An arginine stands at the edge of a helical patch rich in leucine and alanine on the target, a lysophospholipase L1-like esterase from Kaistia. A 65-residue minibinder is modelled against this patch. All structures and binding changes here are computed, not measured in the lab.

Target: MRQALSKLPLLAIKTLPASGPAYGPALKVYGRIRSAGSVGEPIVFLGDSLTSGAGLPFEAAYPALVSEALGNRRYVNLGVGGETSGEIRQRFLRMAGYHGRPIVVWAGRNNYADGEAVIEDIAAILAAAADPRFLVLAVPPGAYPGEQPGEAGWAQIKALNAALATRFGSRFVDPNGKIGGGQRLDQIHLNRVGHKLVADTVTEAISRAGW

Starting binder: MSEDDREYLKDLIEFFRAYIKWYEERNKKHGGRLPSDYVFIFDDNEKMTLGELYEYMKRALKELE

Backbone model:
């Protein structure tokens, strides 16, 4: 029962109406229990299950590994599994306490077929964050039918990533070349090796930018 | 208790109060309601009904206040 209490804010976020009175309070508790590190200005990591670290402990997800590599840098892991870029956007707009901070956005995996929406949602997230220190991660393909080279989903992901690269320039970060079956727990979620490779790529980008 | 722990407790109390209110008003406003035995499942097959969560939060709130 006590372990279940640490999961209640996330469950509330997934089941409560966003317009209802408990959603905002749930987001506040969620942010507190997913904050860690002890040094420096907090970094926000925003996304879906790839950010939350589905299938792994909190400390093994790539945001925790970035924090460790940066000397126990303060951070918050705002990943919520299954969310589209629009759901991530709407949730983050309600989390004003995390605006004005450096941010890494990893969104669009769950709705990449709507690439224009993904781009618009990421731009709105970054506008709400209102901080020039940001990174946008490339949307990864999964080991799913339709997402293999030569298939329609693969082409949609490549087109989306090309557009993200054009839009965000040096702030676009693409770890996908290092991620294959050996870096995954299943068709899409990363294992510890996969999370480490993403964390190394993100850490290098953060260090070059001087965050 | 650290200052961070106190702030967490305040946020947790606010969340419990808001959830309890939502649950009670949801039952009143919509005619039908999710049954108290509606189940959600956490990782590792831990589970809790909507009614169990509601009763737990009421008890926990009294202890926290």
């Amino acid at each position: 029962m006590r372990q279940a209490l640490s999961k209640l804010p996330l469950l509330a976020i997934k089941t409560l109406p966003a317009s209802g009175p408990a959603y905002g309070p749930a987001l506040k508790v969620y942010g507190r229990i997913r904050s860690a590190g002890s040094v420096g200005e907090p970094i926000v990591f925003l996304g879906d299950s790839l950010t939350s670290g589905a299938g792994l402990p909190f400390e093994a997800a790539y945001p925790a590994l970035v924090s460790e590599a940066l000397g126990n840098r303060r951070y918050v892991n705002l990943g919520v599994g299954g969310e589209t870029s629009g759901e991530i956007r709407q949730r983050f707009l309600r989390m004003a306490g995390y605006h004005g901070r450096p941010i890494v956005v990893w969104a669009g995996r769950n709705n990449y077929a709507d690439g224009e929406a993904v781009i618009e949602d990421i731009a709105a997230i970054l506008a709400a964050a209102a901080d020039p220190r940001f990174l946008v991660l490339a949307v990864p393909p999964g080991a799913y039918p339709g997402e293999q080279p030569g298939e329609a989903g693969w082409a949609q992901i490549k087109a989306l990533n090309a557009a993200l690269a054009t839009r965000f320039g040096s702030r676009f970060v693409d770890p996908n070349g290092k991620i294959g079956g050996g870096q995954r727990l299943d068709q899409i979620h990363l294992n510890r090796v996969g999370h480490k490779l993403v964390a190394d790529t993100v850490t290098e980008a953060i260090s070059r930018a001087g965050w | 208790m650290s200052e961070d722990d106190r702030e967490y407790l305040k946020d947790l109390i606010e969340f419990f109060r808001a959830y309890i209110k939502w649950y009670e008003e949801r039952n009143k406003k919509h005619g039908g309601r999710l049954p108290s035995d509606y189940v959600f499942i956490f990782d590792d097959n831990e589970k809790m009904t909507l009614g169990e969560l509601y009763e737990y939060m009421k008890r926990a709130l009294k202890e926290l206040e």

The binder's first helix lies across the patch, with D11 pairing with that arginine, target R32. Each mutant swaps binder residues in the reference, the best design so far.

## Mutant 1: Y8N and F42L

It seems that Y8N and F42L together are unfavorable to predicted binding. Y8 in the first helix covers target R32 and I33, while F42 on a strand meets target A4, K7, L8 and L11. With both rings removed, the mutant cannot be placed reliably.

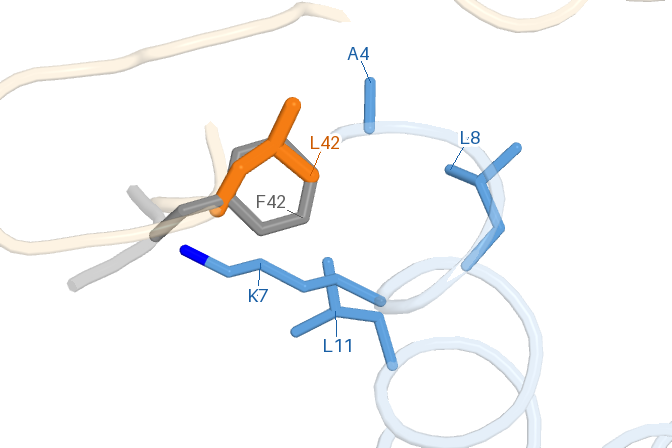
F42L near target A4, K7, L8 and L11, with the old side chain gray, the new one orange and target residues blue. In every panel, a dashed line is a polar contact in that particular model; a bond that most other predictions lack is treated as absent in the text.

## Mutant 2: L9R and F40P

Owing to L9R and F40P, the modelled complex strengthens. Position 9 makes no lasting contact either way, and the loop proline gives up F40's contact with target L11. Binder I41 takes over there, while L12 and F16 reach target L5 and L8, suggesting an indirect benefit. Both swaps enter the reference.

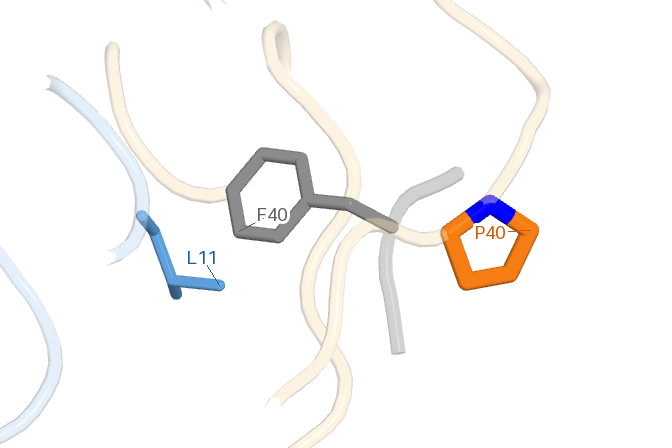
F40P beside target L11.

## Mutant 3: L12Y

In the L12Y variant, predicted binding is weaker than in the reference. Tyrosine keeps this helix position's contacts with target L5 and V29 and adds I33, but binder W22 loses target P17. The larger, more polar ring may fit these aliphatic neighbors poorly.

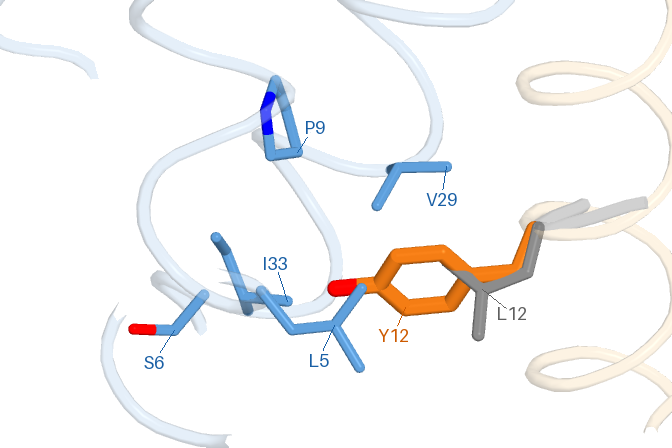
L12Y among target L5, S6, P9, V29 and I33.

## Mutant 4: F15V and A18V

F15V with A18V appears highly unfavorable to predicted binding. Binder F15 fills a hollow lined by target L8, P9, A12, P25, A26 and V29, and A18 rests against target A22. No dependable arrangement emerges for the mutant, plausibly because valine cannot fill the hollow.

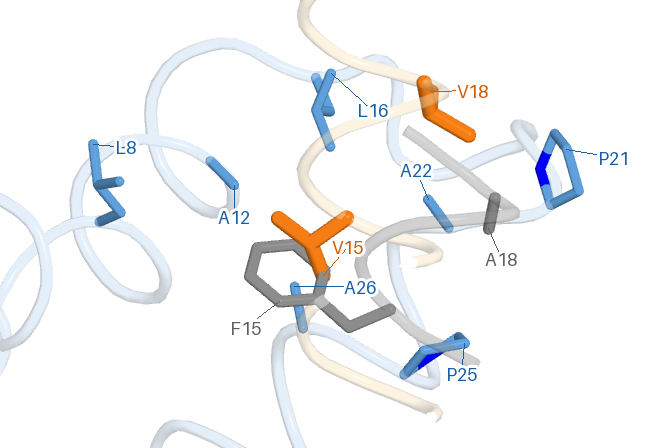
F15V and A18V near target L8, A12, L16, P21, A22, P25 and A26.

## Mutant 5: F15Y and I41Q

With F15Y and I41Q, the modelled complex weakens sharply. Y15 keeps the hollow's contacts and hydrogen-bonds to the backbone of target L8, while Q41 lets go of target L11 and T15. Both swaps put polar groups at greasy positions, and either could be responsible.

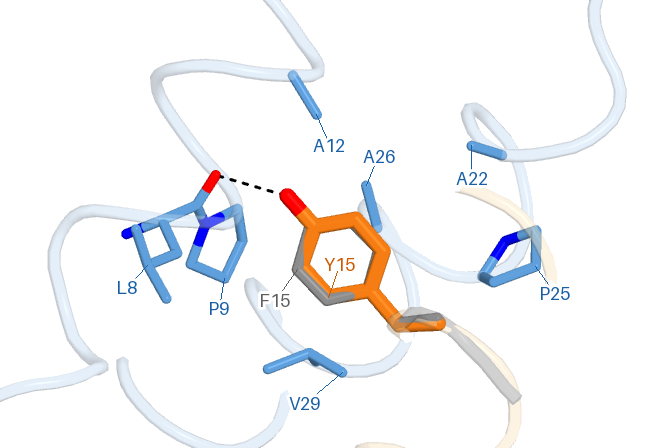
F15Y among target L8, P9, A12, A22, P25, A26 and V29.

## Mutant 6: Y56R

The Y56R variant is predicted to bind more strongly than the reference. In the second helix, arginine retains target L8 but releases L5. Binder D43 and M48 gain target K14 and L11, although E14 and W22 lose links to target K28 and P21. These mixed changes do not clearly explain the gain. Y56R is carried forward.

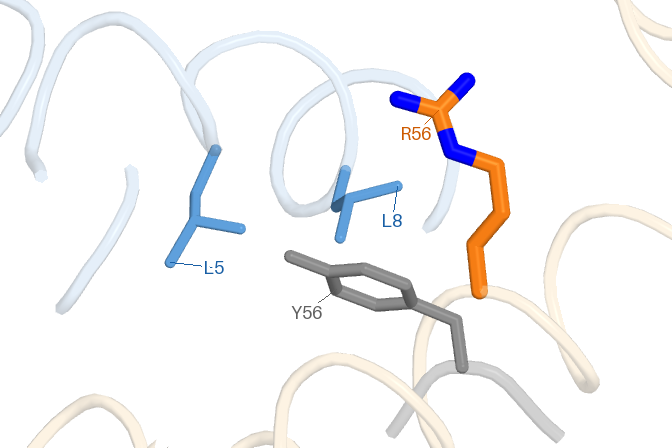
Y56R beside target L5 and L8.

## Mutant 7: D11W and F42S

D11W with F42S seems very unfavorable to modelled binding. Tryptophan reaches target V76 and hydrogen-bonds to Y98, but forfeits aspartate's salt bridges with target K28 and R32, a likely cost. Position 42 only grazes the target before and after.

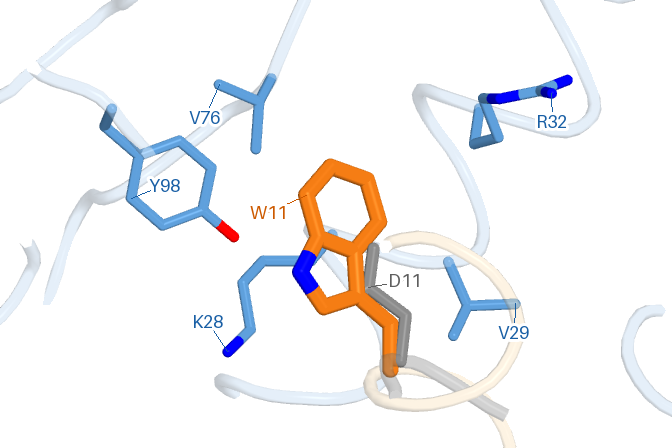
D11W near target K28, V29, R32, V76 and Y98, with the old binder laid onto the new pose.

## Mutant 8: A18V and E46T

Owing to A18V and E46T, the predicted complex weakens. Valine adds target P21 to A22, while T46 on the second strand merely brushes target K7, which glutamate lay against. Crowding at 18 or the lost charge near the lysine could be the cause.

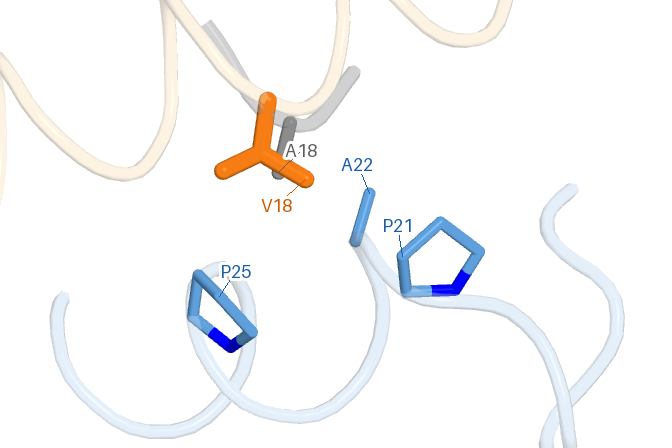
A18V beside target P21, A22 and P25.

## Mutant 9: A18Y and I41V

In the A18Y and I41V variant, computed binding is weaker than in the reference. Y18 spreads over target P21, A22 and P25, but the shorter V41 keeps only target T15 and loses L11. Wider coverage at 18 does not make the pair pay off.

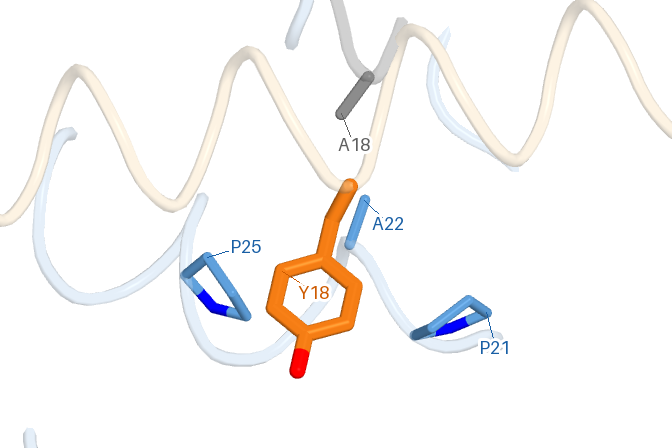
A18Y beside target P21, A22 and P25.

## Mutant 10: D11E and Y19F

It seems that D11E and Y19F together favor predicted binding. E11 still touches target K28 and R32, though it forms a salt bridge only with R32. F19 keeps target A12 and L16 without the hydroxyl, and binder L53 gains target A12. Both swaps join the reference.

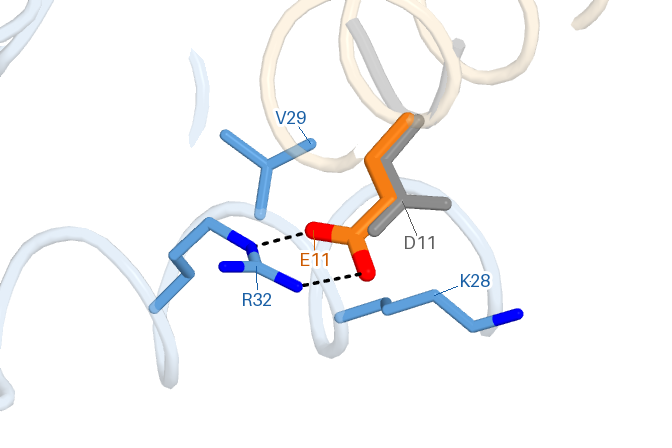
D11E beside target K28, V29 and R32.

## Mutant 11: E11D

With E11D, the modelled complex weakens greatly. Aspartate keeps the same partners, but binder D4 loses its salt bridges with target R2 and R32, and Y8 loses target M1. Glutamate's extra length may let the helix sit better. Since F19 remains, this reversal points to D11E as the source of the preceding gain.

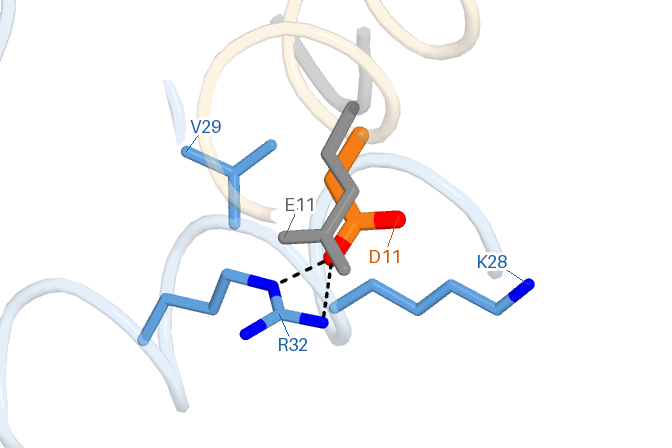
E11D beside target K28, V29 and R32.

## Mutant 12: E11W and L12Y

The E11W and L12Y variant is predicted to bind far more weakly than the reference. W11 lies against target R32 without a salt bridge. Y12 trades target M1 for P9 and I33 and hydrogen-bonds to the backbone of target L5, which apparently does not compensate.

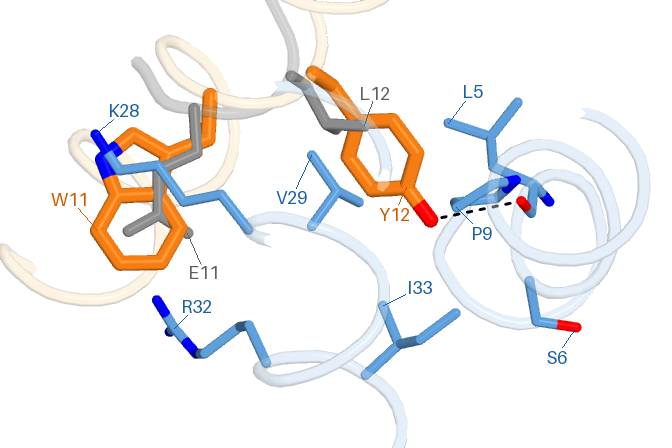
L12Y and E11W among target L5, S6, P9, K28, V29, R32 and I33.

## Mutant 13: F15L

F15L appears unfavorable to predicted binding. Leucine keeps target P9, P25, A26 and V29 but falls short of L8 and A12, and binder L12 slips off target M1 and L5. Nonpolar character alone seems insufficient without the ring's reach.

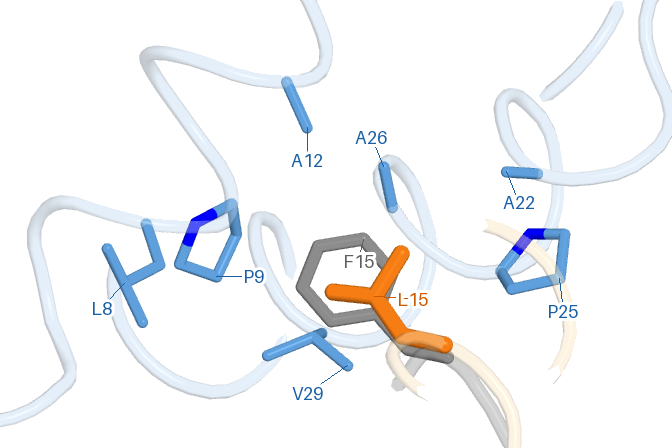
F15L among target L8, P9, A12, A22, P25, A26 and V29.

## Mutant 14: L12Y and F15L

Owing to L12Y and F15L, the computed complex weakens markedly. Y12 again finds the backbone of target L5, while L15 again misses target L8 and A12. Each swap has been detrimental alone, and enlarging one side chain does not offset shrinking its neighbor.

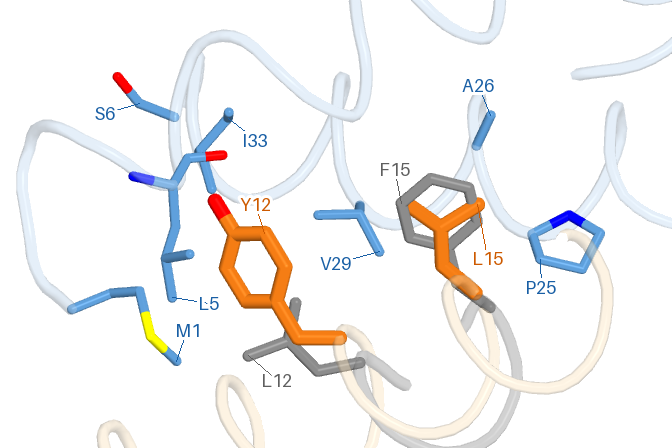
F15L and L12Y among target M1, L5, S6, P25, A26, V29 and I33.

## Mutant 15: E11W and F15L

In the E11W and F15L variant, predicted binding is much weaker than in the reference. Position 11 loses its salt bridge with target R32, and the hollow is again underfilled. The drop exceeds that of F15L alone, implicating tryptophan as well.

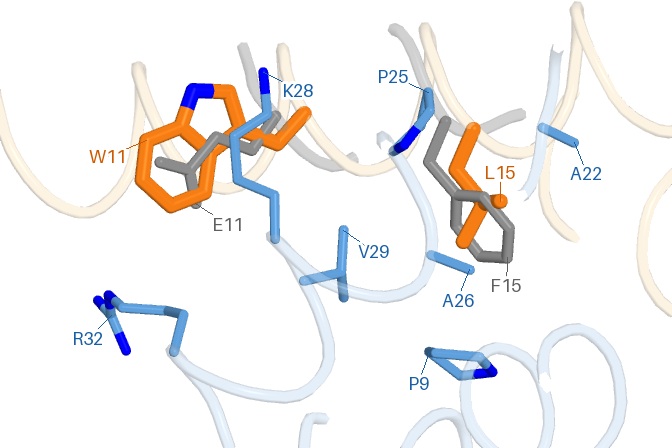
F15L and E11W among target P9, A22, P25, A26, K28, V29 and R32.

## Mutant 16: E11W and S36L

E11W with S36L seems strongly unfavorable to predicted binding, and the mutant's placement is uncertain. Binder S36 lies in a loop with no persistent target contact, so removing the acid that faces target R32 is the likelier cause.

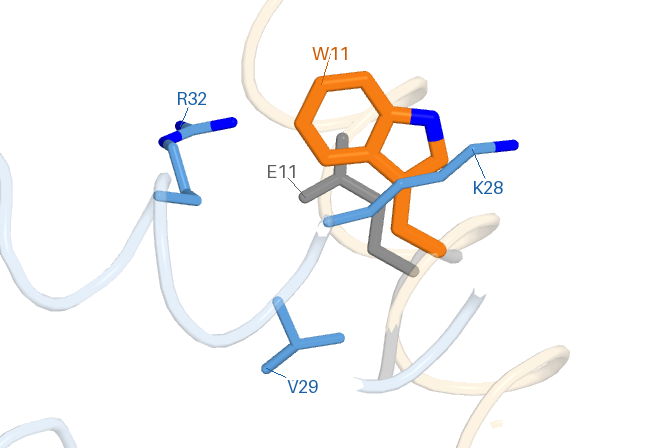
E11W beside target K28, V29 and R32.

## Mutant 17: I41N

With I41N, the modelled complex weakens. Isoleucine lies against target L11, K14 and T15, whereas asparagine holds none of them, although binder V39 picks up target L11. As with glutamine and valine here, poorer nonpolar coverage is a plausible reason.

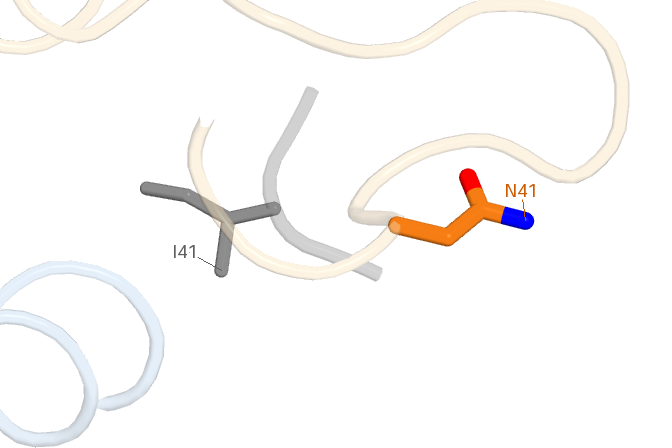
I41N, with the old binder laid onto the new pose and no target residue close enough to draw.

## Mutant 18: D5E

In the D5E variant, predicted binding is about as strong as in the reference. Neither acid keeps a target contact from this early helix position, and the charge is unchanged. The reference retains D5.

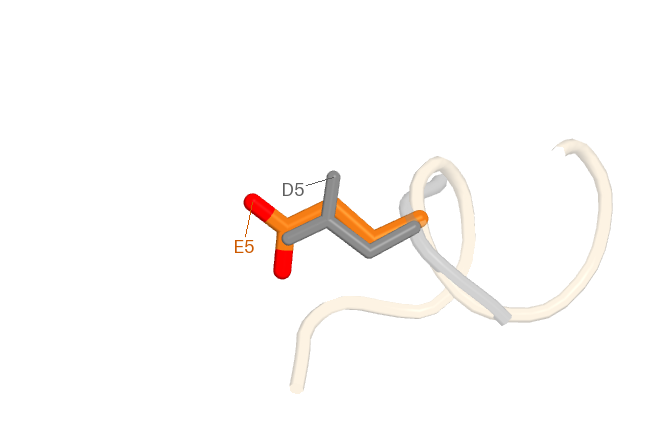
D5E, with no target residue close enough to draw.

## The best design and what the predictions favor

Mutant 10 is the best design, carrying L9R, D11E, Y19F, F40P and Y56R. Its predicted binding is far better than the starting binder's, and its interface is modelled with confidence.

Final binder: MSEDDREYRKELIEFFRAFIKWYEERNKKHGGRLPSDYVPIFDDNEKMTLGELYERMKRALKELE

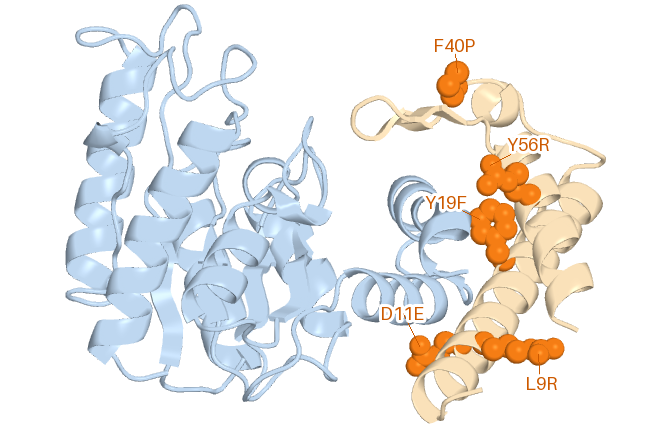
The final complex, with the target pale blue, the binder pale orange and side chains that differ from the start as orange spheres.

The predictions favor a helix with a nonpolar center and acids along its edge. Binder position 15 is best served by phenylalanine in the hollow between target L8 and V29, and position 12 by leucine against target L5 and V29. Position 11 favors glutamate facing target R32, with binder D4 and Y8 nearby and F19 and W22 covering target L16. Beyond this helix, isoleucine at 41 suits target L11 and T15, and arginine is preferred to tyrosine at 56.

The swaps to avoid are a smaller side chain at 15, tyrosine at 12, aspartate or tryptophan at 11, and a polar residue at 41. Alanine remains the safer choice at 18, though larger residues appear there only alongside other swaps. Added contacts or hydrogen bonds do not by themselves improve predicted binding.